Antibody replacements at the interface with CwlK

The target is the peptidoglycan L-alanyl-D-glutamate endopeptidase CwlK: MTLNAKSIERLTGVHPHLVAIVQRTAAASAIPFQVSEGLRTPERQRELVAKGASQTQNSRHLTGHAVDVVLLNPDGSANWDFAKYREFSKDFLAAAAALSHPVIWGGAWTTLRDGPHFELDRKVYP

The starting antibody Fv, numbered sequentially along each chain, is: VH: EVQLQQSGAELVRPGASVKLSCTTSGFNIKNGAMHWVKQRPEQGLEWIGRLESDIGEAKYDPKFQGKATITVDTSSNTAYLHLSSLTSEDTAVYYCDGWTMKDKIVYWGPGTSVTVSS VL: DIVMTQSPSSLTVTTGEKVTMTCKSSQSLYSSSSGYWGLTWYQQKPGQSPKLLIYWASTRQSGVPDRFTGSGSGTDFTLSISGVQAEDLAVYYCQNSDYDPPTFGAGTKLELK

Structure prediction before any mutation:
């Protein structure tokens, strides 16, 4: 698939290795998706934390080391089926492996599974 | 609005079995995992297990293996906790809880009281 | 299983005071698959269901007042309440949320004078 203009815009300021993974995933995956968030401003992060809508003051979105995606139904609406995010994650992780850019998928978290979330591995990208 | 509703209180005899239910509204149970937690009177919380409905796999604390069975019916948005061979040690309140990745909030049910007495 | 040890078992304070309670795990809660410390704090008020306060050691759930602060890393974690209010009367539990089974601590009971 081809990323839409909004997704390309949302990749501005995202780490080049993560952008490469997203682009490779778009080319290889049969599952339609958009980038819903990339780089986040410190002001936006403070708003989200204050409202309890974000996970931490230290979000990897602040440094361009994270992206969120939203998977799409055929009608263009958001798909929230976690099984679909697990399927998509295999494509994303395969793209990361092919590029040797280690990635953490939020959906692999045991308690608070964040299927949309992908970030560069802190061990390689501090 | 997300709500978890749990089945009513149970008074049962030792050796019996009980099936508890947790019905969700405002989110689809297949979009996440449902957890079950036990709390004995005047005691802390014990994790029993979870079912990840997307892959159909249940995981349990080893001490509940054979005691508890977690299942789901996705058509009715209902998770079940089956407890077998009940003893006085099973007298507790049983909670369900679930995570919604859309809202990023953990929701808890009100709990179901199970009393095992002879 | 990871053992979660909370201290103290109870605290008695007056409203407006700052309280601090600790949770220690028997092994590090850092997960390379998550990149975070999988330490969760719950509040359980008398007669009520537990409520999640803090996850990943320091992230407040939506709707949790900013007087609740989680901190720590590795095996040592702290929940602090700045300016304790009457509605904060509860038992506070920590939980390992990265490793199966995700065990709870025994709780810290907060009481008001």
């Amino acid at each position: 698939m081809t990323l839409n203009a909004k997704s390309i815009e949302r990749l501005t300021g995202v780490h080049p290795h993560l952008v490469a993974i997203v682009q490779r995933t778009a080319a290889a995956s049969a599952i339609p998706f958009q980038v819903s968030e990339g780089l986040r401003t410190p002001e936006r992060q403070r708003e989200l934390v204050a409202k309890g809508a974000s996970q931490t003051q230290n979000s990897r979105h602040l440094t361009g080391h994270a992206v969120d995606v939203v998977l799409l139904n055929p009608d263009g609406s958001a798909n929230w089926d976690f099984a679909k995010y697990r399927e998509f994650s295999k494509d994303f992780l395969a793209a990361a492996a092919a590029l040797s850019h280690p990635v953490i998928w939020g959906g692999a978290w045991t308690t608070l599974r964040d299927g949309p979330h992908f970030e560069l591995d802190r061990k390689v990208y501090p | 609005e997300v709500q978890l509703q749990q089945s009513g209180a149970e008074l049962v005899r030792p050796g019996a079995s009980v099936k508890l239910s947790c019905t969700t509204s405002g989110f689809n149970i297949k979009n996440g995992a449902m957890h079950w937690v036990k709390q004995r009177p005047e005691q802390g919380l014990e994790w029993i297990g979870r079912l990840e409905s997307d892959i159909g796999e249940a995981k349990y604390d080893p001490k509940f293996q054979g005691k508890a069975t977690i299942t789901v019916d996705t058509s009715s948005n209902t998770a079940y906790l089956h407890l077998s061979s009940l003893t006085s040690e099973d007298t507790a309140v049983y909670y369900c809880d679930g995570w919604t990745m859309k809202d990023k909030i953990v929701y808890w049910g009100p709990g179901t009281s199970v009393t095992v007495s002879s | 299983d990871i053992v979660m040890t909370q201290s103290p078992s109870s605290l008695t304070v007056t409203t407006g005071e700052k309280v601090t309670m600790t949770c220690k795990s028997s092994q590090s809660l850092y997960s390379s698959s998550s990149g975070y410390w999988g330490l969760t704090w719950y509040q359980q008020k008398p007669g009520q269901s537990p409520k999640l306060l803090i996850y990943w050691a320091s992230t407040r759930q939506s709707g949790v007042p900013d007087r609740f602060t989680g901190s720590g890393s590795g095996t040592d974690f702290t929940l602090s309440i700045s300016g304790v209010q009457a509605e904060d009367l509860a038992v506070y539990y920590c939980q390992n949320s990265d490793y199966d089974p995700p065990t709870f601590g025994a709780g810290t009971k907060l009481e008001l004078k």

All structures and effects described here come from computation, and none has been measured.

The first variant combines VL S34T and W56I, in CDR-L1 and CDR-L2, where both original residues rest against the target's Trp109. It scores level with the starting design, which remains the incumbent. Both new side chains keep that contact, and the threonine also reaches target Ala108, suggesting some latitude in how Trp109 is covered.

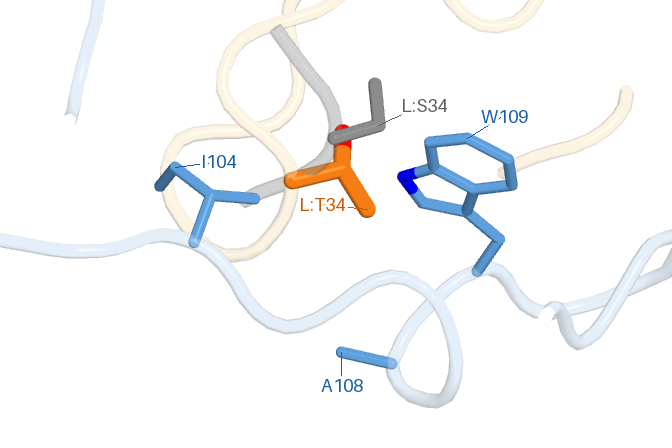
VL S34T is shown near Ile104, Ala108 and Trp109, with the old side chain gray, the new one orange and target residues blue. Each close-up shows one of several predicted models, with close polar atoms joined by dashes; the text follows the consensus of the predictions, so the two can differ.

VH K102R and I105K alter CDR-H3, where Lys102 lies against target Trp80 and Ile105 has no stable contact. The modelled interface improves, and this variant becomes the incumbent. The arginine still meets Trp80, while the new lysine stays clear of the target. Elsewhere, VH Lys30 reaches target Asp81 and the VL Ser33 backbone hydrogen-bonds to target Trp109. Arginine's flat, charged tip may suit an indole ring, but neither replacement is tested alone.

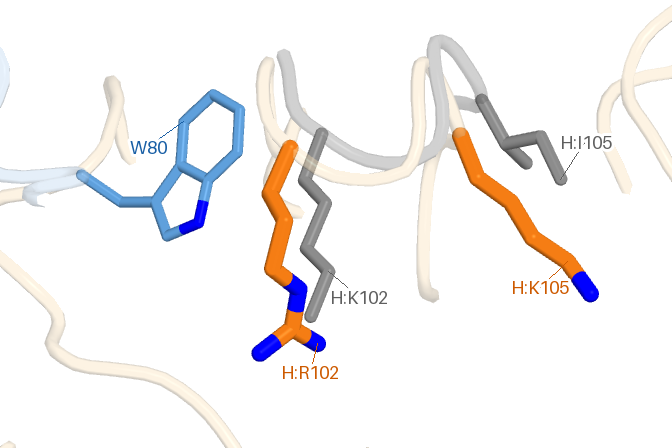
VH K102R and I105K are shown with target Trp80.

Next, VH R102Y and VL S34N replace residues that touch target Trp80 and Trp109, respectively. The pair scores below the incumbent and is dropped. Both tryptophan contacts persist, but the recently gained VH Lys30 and VL Ser33 interactions disappear, so the cost may be indirect.

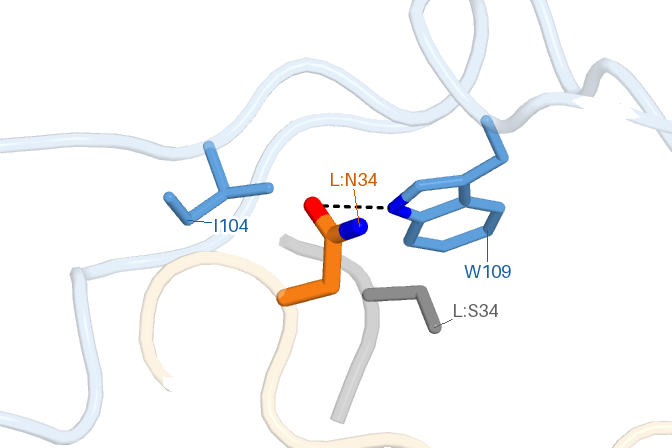
VL S34N is shown beside target Ile104 and Trp109.

VL Y30K and T40N change two CDR-L1 residues with no lasting hold on the target. Predicted affinity is essentially unchanged, and the incumbent stays. The lysine finds no partner, the asparagine only grazes target Thr111 and Leu112, and the VL Ser33 hydrogen bond is lost.

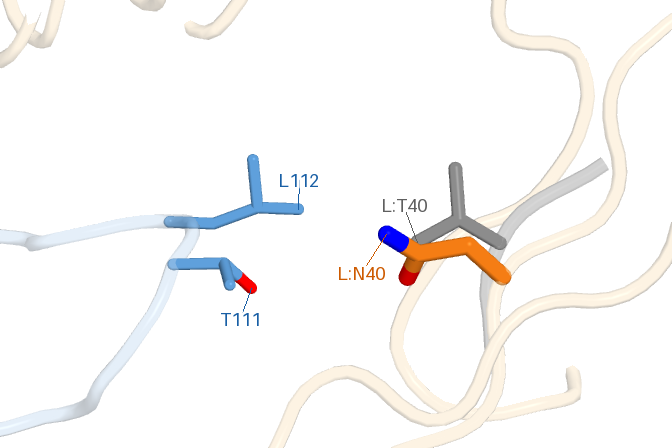
VL T40N is shown near target Thr111 and Leu112.

VH D54E is paired with VL S34I. In CDR-H2, Asp54 forms salt bridges with target Arg86 and Arg113 and sits against Phe82 and Ala83, while VL Ser34 touches target Trp109. This combination is computed to be unfavorable and is discarded. Glutamate keeps both salt bridges but leaves Phe82, and isoleucine maintains the Trp109 contact. The longer acid may fit less well, although the isoleucine could also be responsible.

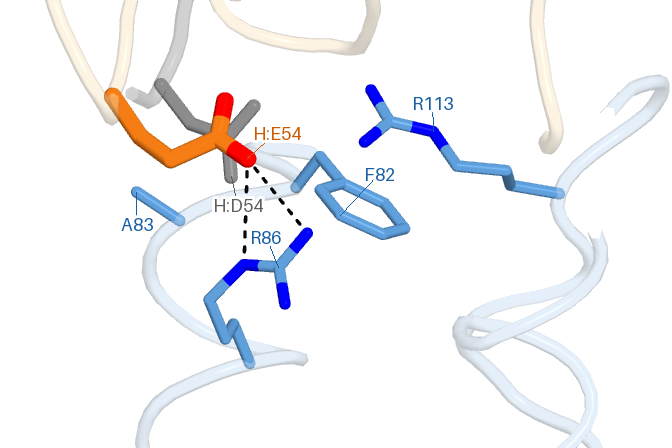
VH D54E is shown among target Phe82, Ala83, Arg86 and Arg113.

VH D54L removes the same arginine-bridging aspartate, while VL D98G removes a CDR-L3 side chain that skims target Thr110 and Thr111. The variant scores far below the incumbent and is rejected. No reliable binding arrangement is predicted, so its contacts cannot be described. Placing a hydrophobic group beside two positive charges is a plausible cause, and glycine may also loosen CDR-L3.

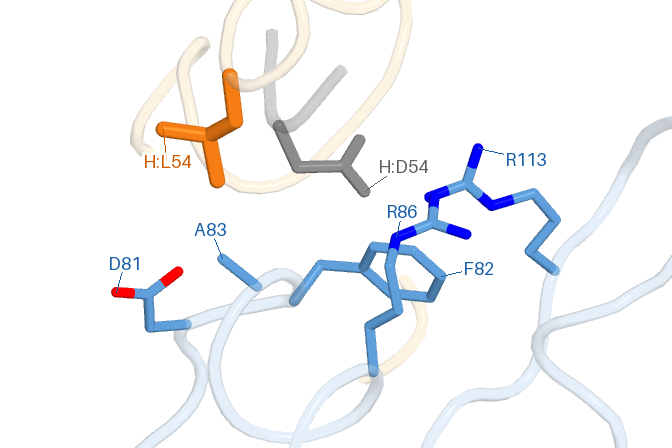
VH D54L is shown with target Asp81, Phe82, Ala83, Arg86 and Arg113.

VH D54N puts an amide in place of that aspartate, and VL S34N again changes the serine on target Trp109. Together they are expected to reduce affinity, so neither is kept. The VL asparagine still touches Trp109. The VH asparagine touches target Phe82 but forms no salt bridges, and VH Arg50 now lies near the like-charged target Arg113. Aspartate's shape without its charge seems insufficient, though VL S34N also appeared in an earlier unfavorable pair.

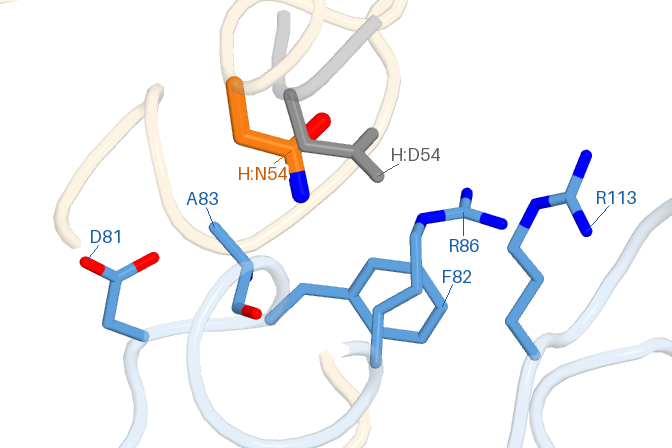
VH D54N is shown near target Asp81, Phe82, Ala83, Arg86 and Arg113.

In VH H35I and VL Y36I, the CDR-H1 histidine has no consistent target contact, whereas the CDR-L1 tyrosine leans on target Trp109. The modelled interface deteriorates, leaving the incumbent in place. Neither isoleucine engages the target, and VH Asp54 loses its salt bridge to target Arg113. A short, branched side chain at VL position 36 probably lacks the reach of a ring.

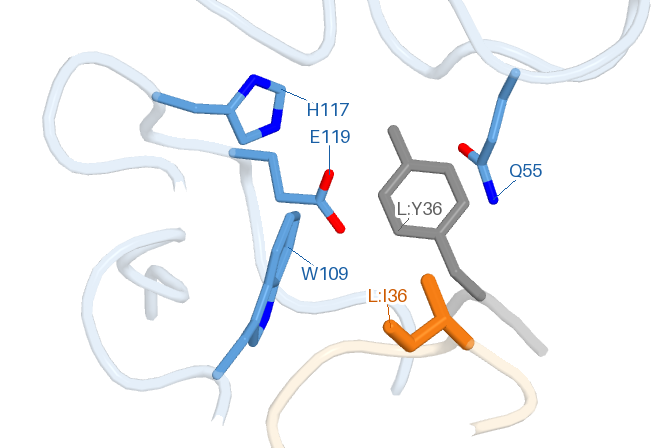
VL Y36I is shown with target Gln55, Trp109, His117 and Glu119.

VH G32I and W99F come next. Gly32, in CDR-H1, just brushes target Arg113, while Trp99, in CDR-H3, contacts target Leu112 and hydrogen-bonds to the Arg113 backbone. The variant scores above the incumbent and takes its place. Phenylalanine gives up the hydrogen bond but lies along Leu112, Arg113 and Asp114, and isoleucine remains marginal. VH Asn31 shifts to hydrogen-bond with the target's Phe82 backbone. The smaller ring may settle better against the loop, though the isoleucine could help by reshaping CDR-H1.

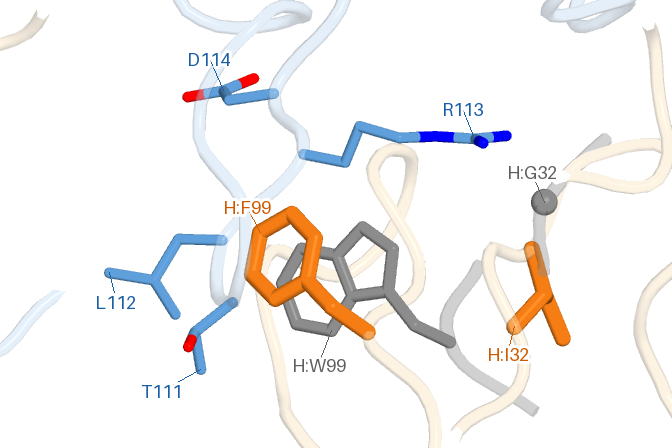
VH W99F and G32I are shown beside target Thr111, Leu112, Arg113 and Asp114.

VH F99L changes the ring that spans target Leu112 to Asp114, and VL G35A changes a CDR-L1 glycine at the edge of target Arg122. The result is computed to be unfavorable and is not retained. Alanine gains contact with Arg122, but leucine misses Asp114, and the bridge from VH Asp54 to target Arg113 breaks. Leucine may cover too little of this loop.

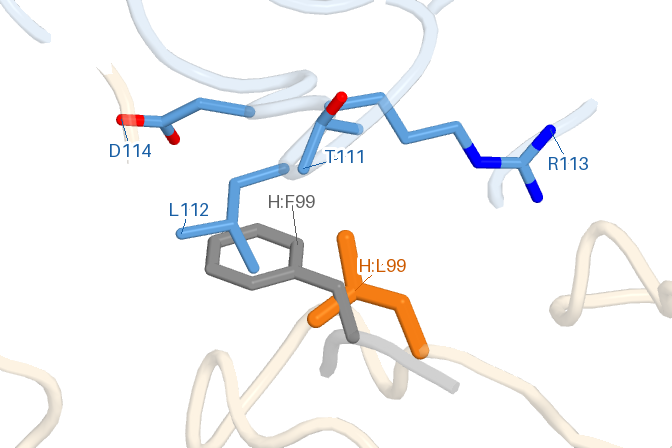
VH F99L is shown against target Thr111, Leu112, Arg113 and Asp114.

VL S33K and G35S both fall in CDR-L1, where Ser33 lightly touches target Ile104 and Trp109 and Gly35 brushes Arg122. They are expected to enhance affinity, and both enter the incumbent. The lysine hydrogen-bonds to target Thr110 and, through its backbone, to Trp109, while the new serine bonds to Asp121. Turning glancing contacts into polar ones likely outweighs the loss of a hydrogen bond between VL Tyr36 and target Glu119.

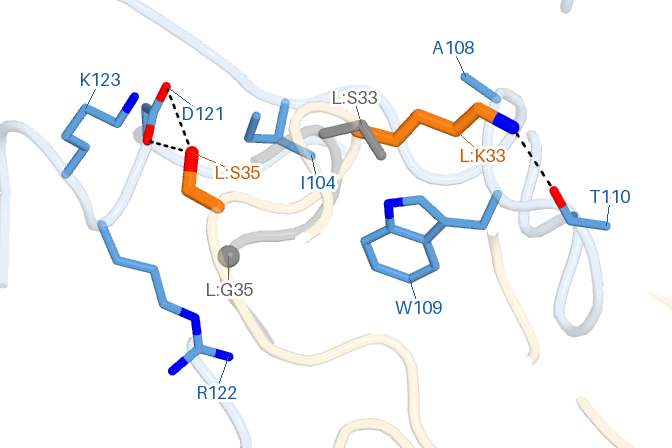
VL S33K and G35S are shown with target Ile104, Ala108, Trp109, Thr110, Asp121, Arg122 and Lys123.

VH M101Q is combined with VL D98E. The CDR-H3 methionine nestles among target Trp80, Phe82, Tyr85 and Pro116, and the VL aspartate's backbone now bonds to target Thr110. This variant scores below the incumbent and is set aside. Glutamine keeps Pro116 and hydrogen-bonds to the Trp80 and Gly115 backbones, but gives up the aromatic packing, while glutamate loses the Thr110 bond. The new polar bonds probably do not repay those losses.

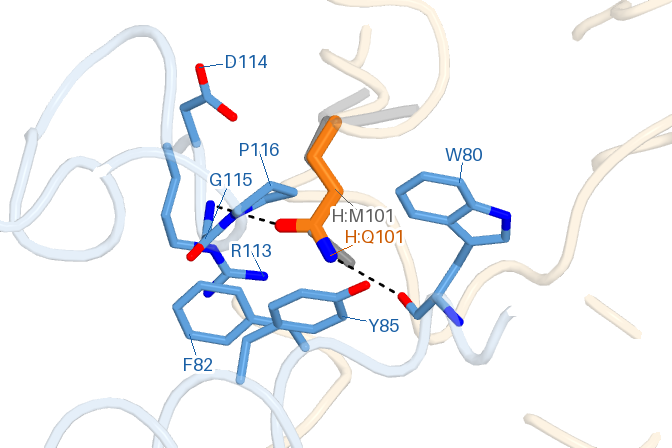
VH M101Q is shown among target Trp80, Phe82, Tyr85, Gly115 and Pro116.

VH D54E returns, this time with VH R102P, changing the aspartate between the target's two arginines and the arginine on target Trp80. The modelled interface deteriorates, and the incumbent holds. Glutamate preserves all of aspartate's contacts here, including Phe82, and proline still touches Trp80, so the direct contacts do not explain the result. Proline may strain CDR-H3, and VH Asn31 and Ile55 lose packing against target Phe82 and Arg86, respectively.

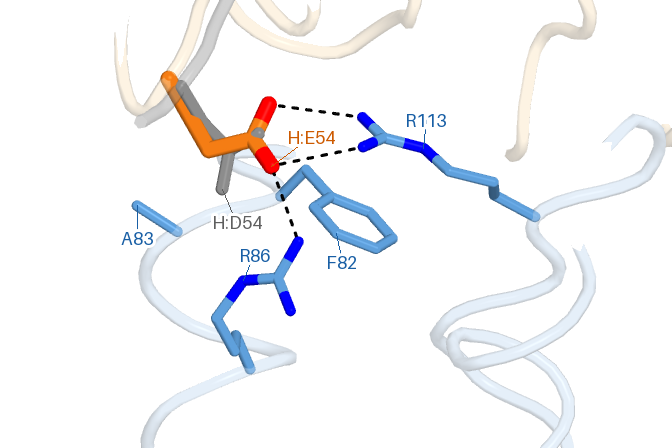
VH D54E is shown near target Phe82, Ala83, Arg86 and Arg113.

VH F99W and VL S35G restore two starting residues, replacing the ring along target Leu112 to Asp114 and the serine bonded to target Asp121. The pair is computed to be strongly unfavorable and is rejected. Tryptophan regains its bond to the Arg113 backbone but misses Asp114, against which VH Lys104 also stops packing. Glycine cannot keep the Asp121 bond. This supports the value of the phenylalanine, the serine or both, without separating them.

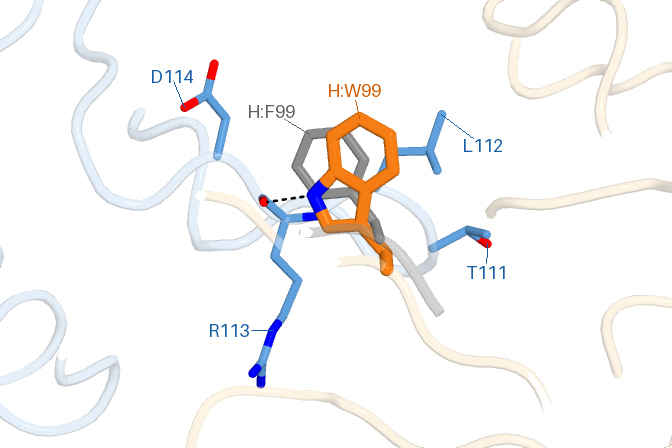
VH F99W is shown beside target Thr111, Leu112, Arg113 and Asp114.

VL Y30E and W56Y replace a tyrosine that grazes target Lys123 and the tryptophan resting on target Trp109. The variant is expected to reduce affinity and is not carried forward. Glutamate forms no salt bridge with Lys123, although the new tyrosine touches both Trp109 and Leu112. VL Ser35 trades target Asp121 for Glu119 and Arg122, and VL Tyr36 comes off Arg122, so a rearranged CDR-L1 may be the cost.

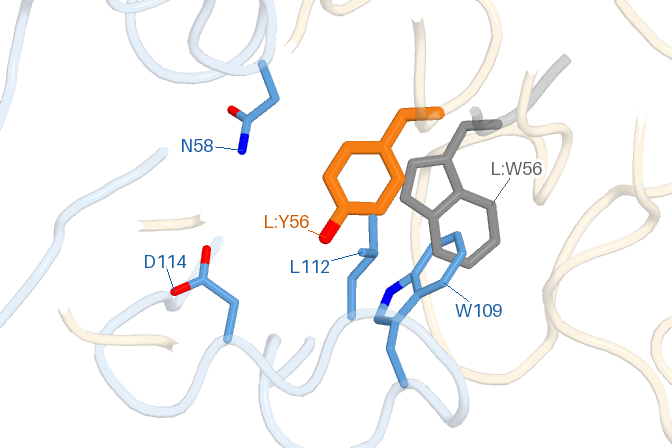
VL W56Y is shown with target Asn58, Trp109, Leu112 and Asp114.

VH V106L and VL Y36W enlarge a CDR-H3 valine that scarcely reaches target Leu112 and the tyrosine lying against target Arg122. The modelled interface improves, making this variant the incumbent. The new leucine packs against Leu112, as does VL Leu52, and tryptophan keeps the Arg122 contact. VH His35 also gains a hydrogen bond to the target's Thr110 backbone. Fuller burial of Leu112 and a broader ring against the arginine could both contribute.

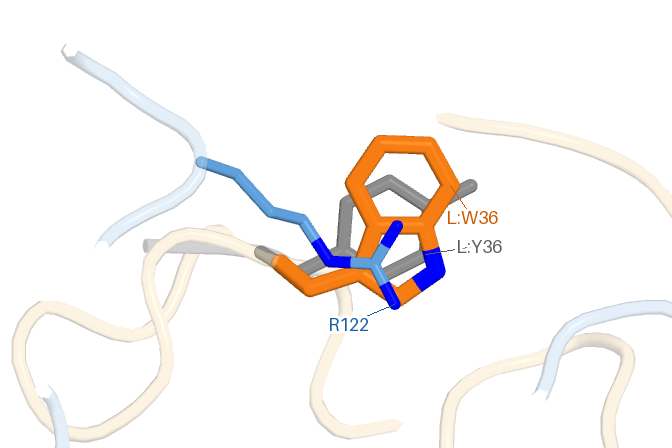
VL Y36W is shown next to target Arg122.

VH M101Q is now tried with VL W36R, changing the methionine in the target's aromatic pocket and the tryptophan on target Arg122. The variant scores below the incumbent and is dropped. Glutamine again exchanges aromatic packing for backbone hydrogen bonds. The new arginine forms a salt bridge with target Glu119 but sits close to Arg122, so charge repulsion may add to the cost of the lost packing.

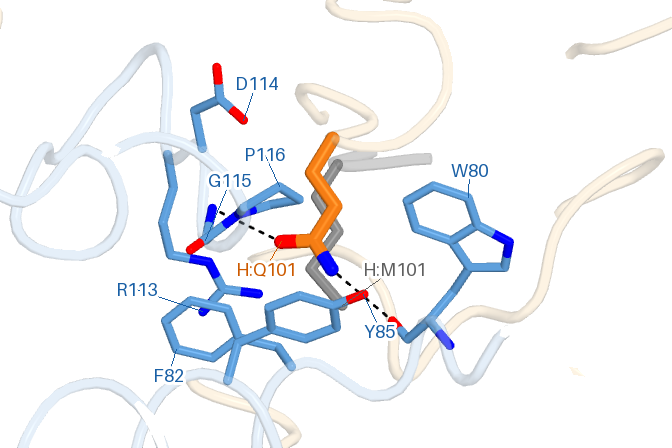
VH M101Q is shown within reach of target Trp80, Phe82, Tyr85, Gly115 and Pro116.

The best design carries VH G32I, W99F, K102R, I105K and V106L with VL S33K, G35S and Y36W. It scores far above the starting design, and its interface is predicted with confidence: VH: EVQLQQSGAELVRPGASVKLSCTTSGFNIKNIAMHWVKQRPEQGLEWIGRLESDIGEAKYDPKFQGKATITVDTSSNTAYLHLSSLTSEDTAVYYCDGFTMRDKKLYWGPGTSVTVSS VL: DIVMTQSPSSLTVTTGEKVTMTCKSSQSLYSSKSSWWGLTWYQQKPGQSPKLLIYWASTRQSGVPDRFTGSGSGTDFTLSISGVQAEDLAVYYCQNSDYDPPTFGAGTKLELK

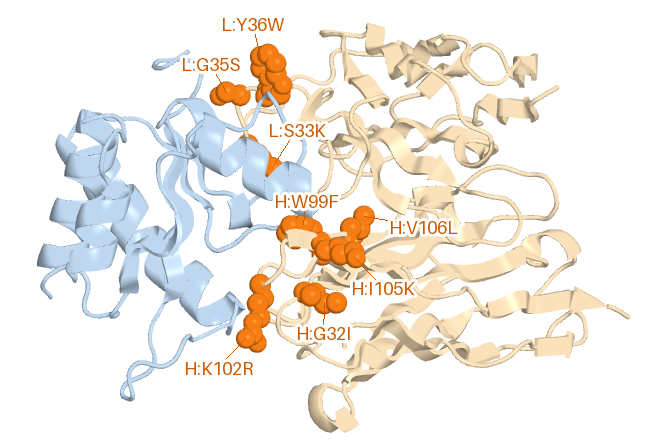
The final complex is shown with the target pale blue, the antibody pale orange and the replaced side chains as orange spheres.

Because the replacements come in pairs, preferences at single positions remain inferences. The predictions favor acidic residues at VH 52 and 54 facing target Arg86 and Arg113, with aspartate at 54, and a lysine at VH 104 pairing with target Asp68 and Asp114. They favor methionine at VH 101 in the pocket of target Trp80, Phe82, Tyr85 and Pro116, with arginine at VH 102 against Trp80. Around target Leu112, phenylalanine at VH 99 and leucine at VH 106 supply the preferred hydrophobic cover.

On the VL side, the predictions favor hydrogen-bonding residues at 33 and 35 for target Thr110 and Asp121, a large aromatic at 36 against target Arg122, and continued cover of target Trp109 by positions 34 and 56. They argue against neutralizing or lengthening VH Asp54, making VH 101 polar, exchanging VH Phe99 for leucine or tryptophan, and putting a short aliphatic or positively charged side chain at VL 36.